# Fitting an antibody to a Bacillus NUDIX hydrolase

An arginine sits in a short loop of this Bacillus NUDIX hydrolase, between a helix and a strand, with a histidine beside it and a second loop nearby. The binder is an antibody Fv. All structures and binding effects here are computed, not measured.

Target sequence: MAMLYKKKVYAYITREKEGVMQLLVFTHRDVPKERIQIPGGIVRPEESLEAAILRKVMEETGLRHLYIERFIDDYIIYVKERQEYEKHHFFHMSLLTKVRDTWEHIVTKENQSATFCYEWVDIERGPALTGKQGEFIYRLLEGMYVK

Starting antibody: VH: QVQLVQSGAEVKKPGSSVKVSCKASGYSINEHPMHWVRQAPGQGLEWIGYIFSALGSAEYNQKFKDKATITADESTNTAYMELSSLRSEDTAVYYCARFESKKMYWGQGTLVTVSS VL: DIQMTQSPSTLSASVGDRVTITCSASSSEDAVHWYQQKPGKAPKLLIYTTDKLASGVPARFSGSGSGTEFTLTISSLQPDDFATYYCHQLGDKTSTFGQGTKVEVK

HC and LC mark the antibody's heavy and light chains, each numbered sequentially; residues without either label belong to the target. Each variant is compared with the baseline, the best design so far.

## The CDR loops and the helix

The starting design has no reliable pose, so its residues have no contacts to describe. The first variant combines HC Y50D, HC E100L and LC L90D, and is predicted to weaken binding. Its pose is also uncertain, leaving no structural explanation.

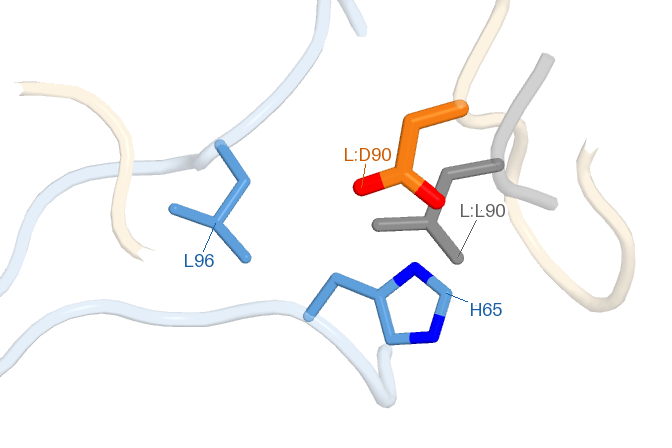
LC L90D near His65 and Leu96, with the old side chain gray, the new one orange and target residues blue. The close-ups each come from a single predicted structure, whose polar contacts are dashed; a bond that most other predictions lack is treated as absent in the text.

LC A31D and LC L90H put polar side chains into CDR-L1 and CDR-L3 of the same unplaced antibody. The pair is predicted to impair binding, again without a trustworthy pose.

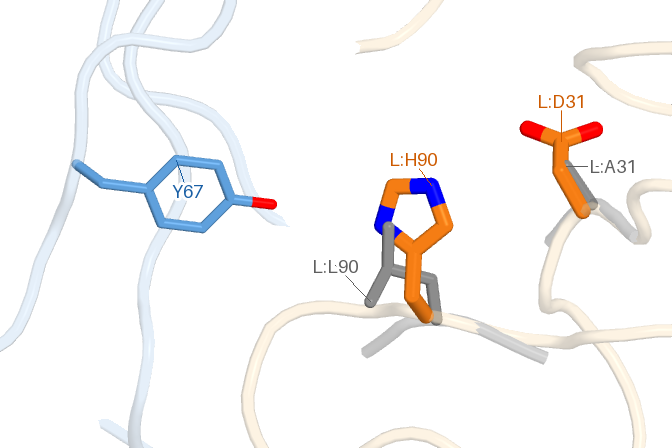
LC L90H and LC A31D with Tyr67, the old binder laid onto the new pose.

HC L55A shortens a CDR-H2 side chain, while HC E100Q removes a charge from CDR-H3. This variant is predicted to improve binding and becomes the baseline. A pose emerges, with HC Ala55 against Met58 on the helix and HC Gln100 grazing Leu96. A neutral amide may suit that leucine better than a carboxylate, though either replacement could be responsible.

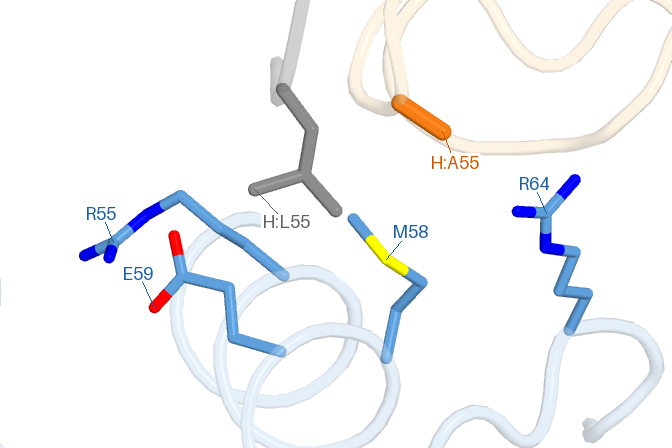
HC L55A with Arg55, Met58, Glu59 and Arg64.

## Around Leu96

LC Y48I replaces a framework tyrosine that brushes Tyr67, and LC T49E a threonine resting on Leu96. Together they are predicted to diminish binding sharply. The model can no longer place the antibody with confidence, perhaps because a charge now faces a hydrophobic side chain.

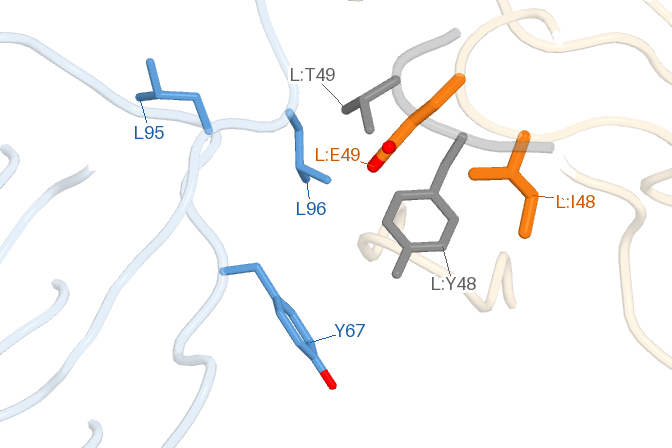
LC T49E and LC Y48I with Tyr67, Leu95 and Leu96.

Next, HC A54V and LC A31Y enlarge two alanines, the first just reaching Met58 and the second making no consistent contact. The prediction is stronger binding, and both are kept. HC Val54 lies against Arg55 and Met58, and LC Tyr31 against Leu95 and Thr97. The added packing probably outweighs a new close approach between two positive charges, LC Lys93 and Arg64.

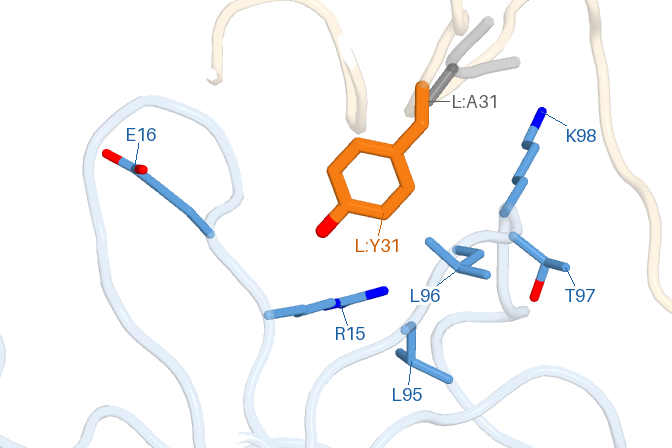
LC A31Y with Leu95, Leu96, Thr97 and Lys98.

## The Arg64 loop

HC Pro33 sits against Arg64 and His65, and LC Asp92 hydrogen-bonds to the Arg64 backbone. With HC P33I and LC D92Q, predicted binding is essentially unchanged, so the baseline stays. The isoleucine keeps the proline's partners, while the glutamine bonds to the backbones of Arg64 and His65 and touches Leu63 and Thr97. Lost heavy-chain packing on Leu54, Arg64 and His65 may cancel those gains.

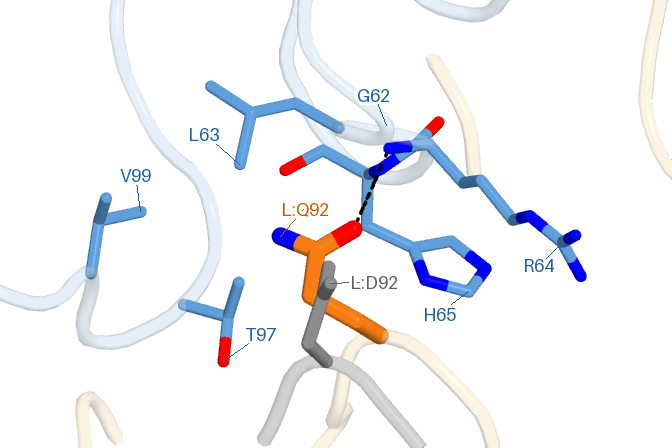
LC D92Q with Leu63, Arg64, His65 and Thr97.

LC D92P replaces the same hydrogen-bonding aspartate, alongside LC E29H at a glutamate that skims Lys98. This combination is predicted to weaken binding. The histidine finds no stable partner, and the proline only grazes Arg64, His65 and Thr97. Its side chain cannot supply the old hydrogen bond, a plausible cost, and LC Ser28 also loses a bond to Lys98.

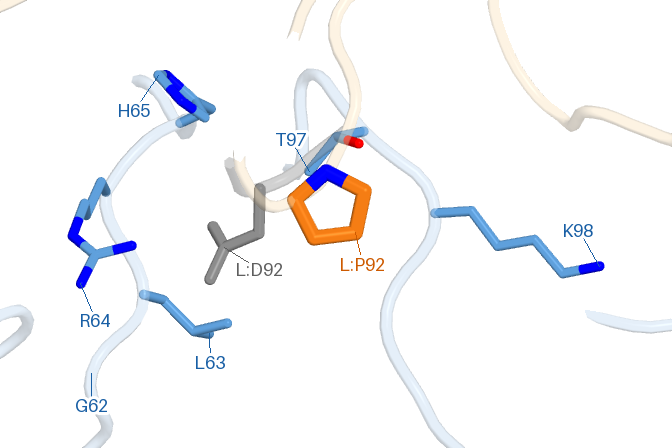
LC D92P with Arg64, His65, Thr97 and Lys98.

Another variant makes three replacements: HC H35D, where histidine packs and hydrogen-bonds with His65; HC A55I, where alanine meets Met58; and LC D92E, lengthening the acid at the Arg64 backbone. The trio is predicted to boost binding and is carried forward.

HC Asp35 forms a salt bridge with Arg64, LC Glu92 forms another with Arg100, and HC Ile55 spans Arg55, Met58 and Glu59. Charge pairing and fuller helix coverage likely compensate for lost contacts with His65, but their shares cannot be separated. HC Leu55 gave way to alanine earlier, so bulk alone may not be what matters there.

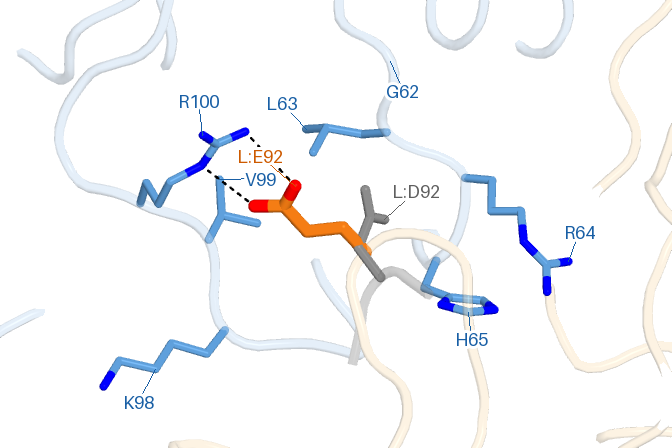
LC D92E with Arg64, His65 and Arg100.

## The rim of the site

HC Glu31 hydrogen-bonds to Ser48 and rests on Ala51, while HC Ser57 and LC Glu29 lightly touch Met58 and Lys98, respectively. Making HC E31T, HC S57P and LC E29D is predicted to strengthen binding, giving a new baseline. The threonine keeps only Ala51, the proline has no lasting contact, and the aspartate still skims Lys98. These contacts do not explain the gain.

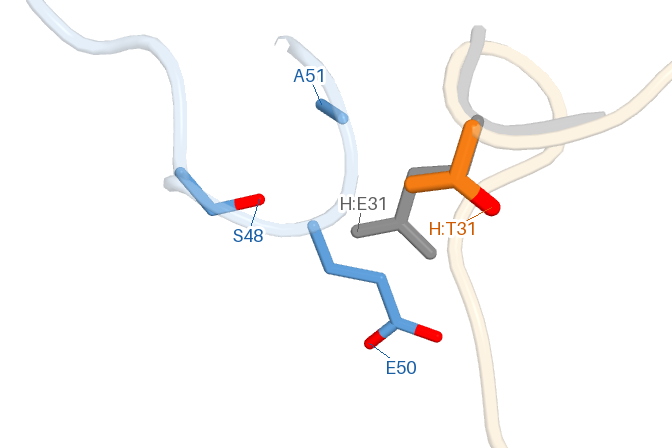
HC E31T with Ser48, Glu50 and Ala51.

## Across the heavy and light chain surfaces

HC Y50W enlarges a ring lying on Met58 and Arg64, and LC Y48G removes one that brushes Tyr67 and Leu96. Predicted binding is greatly impaired. The tryptophan contacts His65 instead, the glycine has no steady partner, and Arg64 switches its salt bridge from HC Asp35 to HC Glu59. The larger ring may displace the arginine, or the glycine may leave CDR-L2 unsupported, since LC Thr49 loses Leu96.

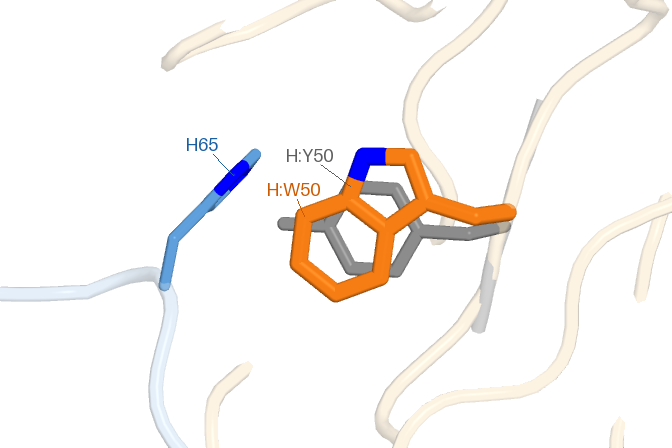
HC Y50W with His65, the old binder laid onto the new pose.

HC P33I returns, at a proline that now only grazes Leu54. It comes with LC D30Y, replacing an aspartate that touches Thr97 and hydrogen-bonds to the Lys98 backbone. The variant is predicted to diminish binding. The isoleucine presses on Arg64 and His65, the tyrosine hardly reaches Lys98, and HC Asp35 loses its salt bridge. Those missing polar interactions probably matter more than the new packing by HC Phe99 on Tyr67 and Leu96.

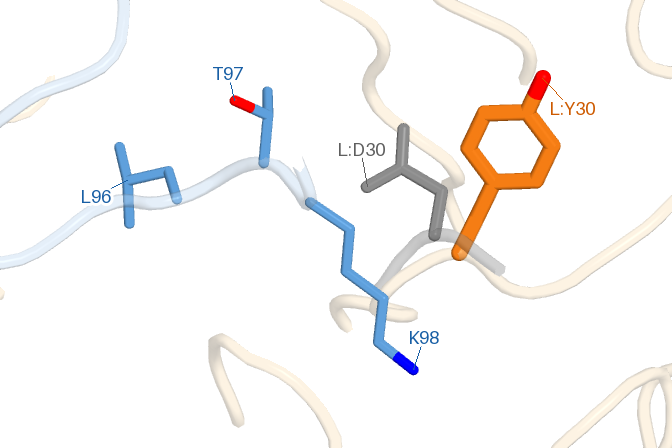
LC D30Y with Leu96, Thr97 and Lys98.

HC P33I and LC D30Y are then combined with HC S101P, at a serine in light contact with Tyr67 and Leu96. This is predicted to weaken binding severely. The new proline lies on Tyr67, but HC Lys102 loses that contact, HC Ile33 shifts to Met58, and the Arg64 salt bridge is again absent. Only the proline distinguishes this variant from the preceding one, suggesting that it constrains CDR-H3 unfavorably in this setting.

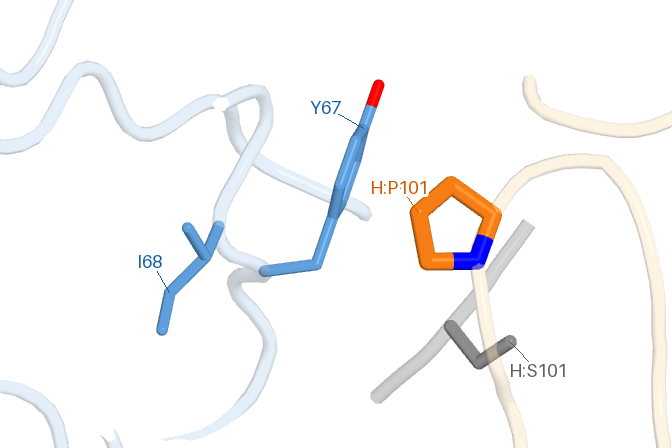
HC S101P with Tyr67 and Ile68.

## Facing the arginines

HC Y50R and HC F52I replace two aromatics, the tyrosine on Met58 and Arg64 and the phenylalanine on Leu54, Arg55 and Met58. LC E92K reverses the charge paired with Arg100. The set is predicted to impair binding heavily. The antibody adopts a different pose, with HC Ile52 on Tyr138, LC Lys92 near Arg139, Glu142 and Val146, and HC Arg50 unengaged. Lost ring packing and charge repulsion could both disfavor the original site.

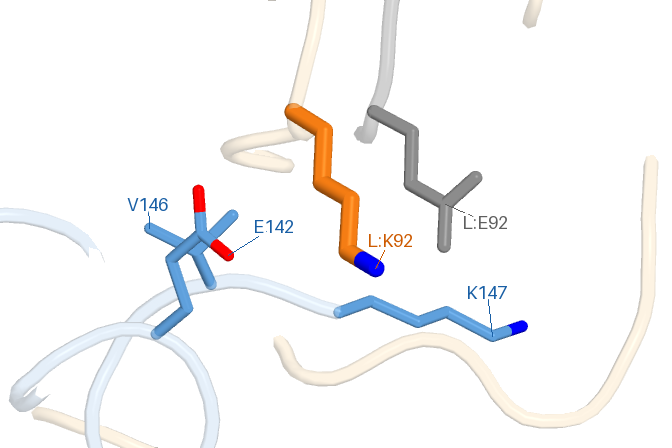
LC E92K with Glu142, Val146 and Lys147, the old binder laid onto the new pose.

LC E92K also appears with LC Y31H and LC L90R. Besides the Arg100 partner, these replace a tyrosine covering Leu96, Thr97 and Lys98 and a leucine against His65 and Leu96. Binding is predicted to diminish steeply, and no dependable pose remains. Two added positive charges probably fit poorly on this basic surface, especially at the expense of hydrophobic packing.

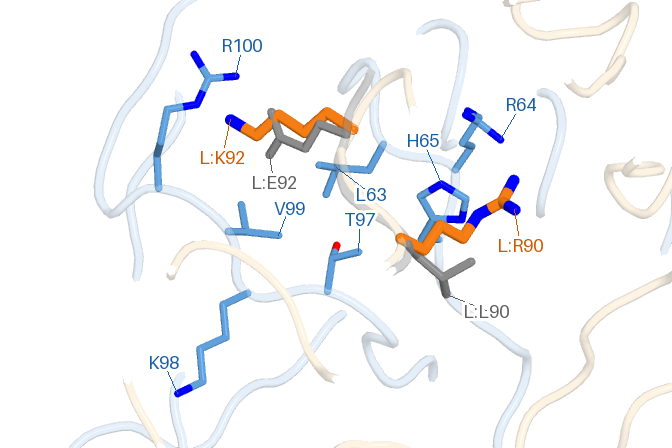
LC E92K and LC L90R with Arg64, His65 and Arg100, the variant laid onto the earlier design's pose.

## The whole interface

The best design is the baseline reached with HC E31T, HC S57P and LC E29D. It also carries HC H35D, HC A54V, HC A55I, HC E100Q, LC A31Y and LC D92E, with HC position 55 arriving at isoleucine by way of alanine. It has a confidently modelled interface and is predicted to bind far better than the start.

Final antibody: VH: QVQLVQSGAEVKKPGSSVKVSCKASGYSINTHPMDWVRQAPGQGLEWIGYIFSVIGPAEYNQKFKDKATITADESTNTAYMELSSLRSEDTAVYYCARFQSKKMYWGQGTLVTVSS VL: DIQMTQSPSTLSASVGDRVTITCSASSSDDYVHWYQQKPGKAPKLLIYTTDKLASGVPARFSGSGSGTEFTLTISSLQPDDFATYYCHQLGEKTSTFGQGTKVEVK

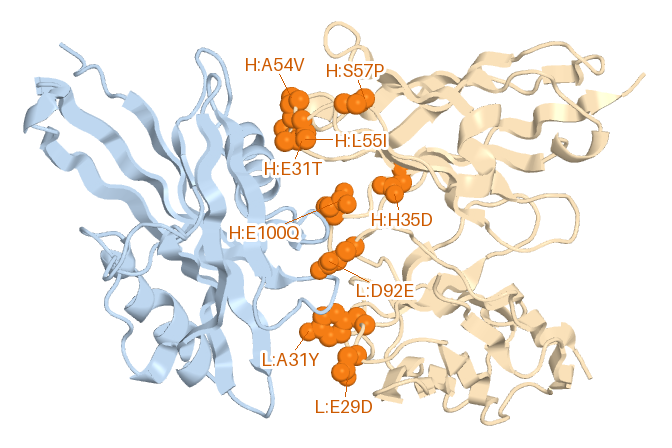
The final complex, with the target pale blue, the binder pale orange and side chains that differ from the start as orange spheres.

The predictions favor acids facing the two loop arginines: HC Asp35 for Arg64 and LC Glu92 for Arg100. On the helix, they favor aromatic and branched side chains, with HC Tyr50, HC Phe52, HC Val54 and HC Ile55 together covering Leu54, Arg55 and Met58.

Leu96 suits uncharged neighbors such as LC Tyr31, LC Thr49, LC Leu90 and HC Met104. Polar groups complete the modelled fit: HC Gln100 bonds to His65, LC His33 and LC Asp30 bond to the backbones of Leu96 and Lys98, and HC Lys102 pairs with Glu69.

The predictions argue against lysine at LC 92, charges at LC 49 or LC 90, tyrosine at LC 30, proline at HC 101, and replacing HC Tyr50 or LC Tyr48. Because every variant changes several residues, these are tendencies rather than rules for single positions.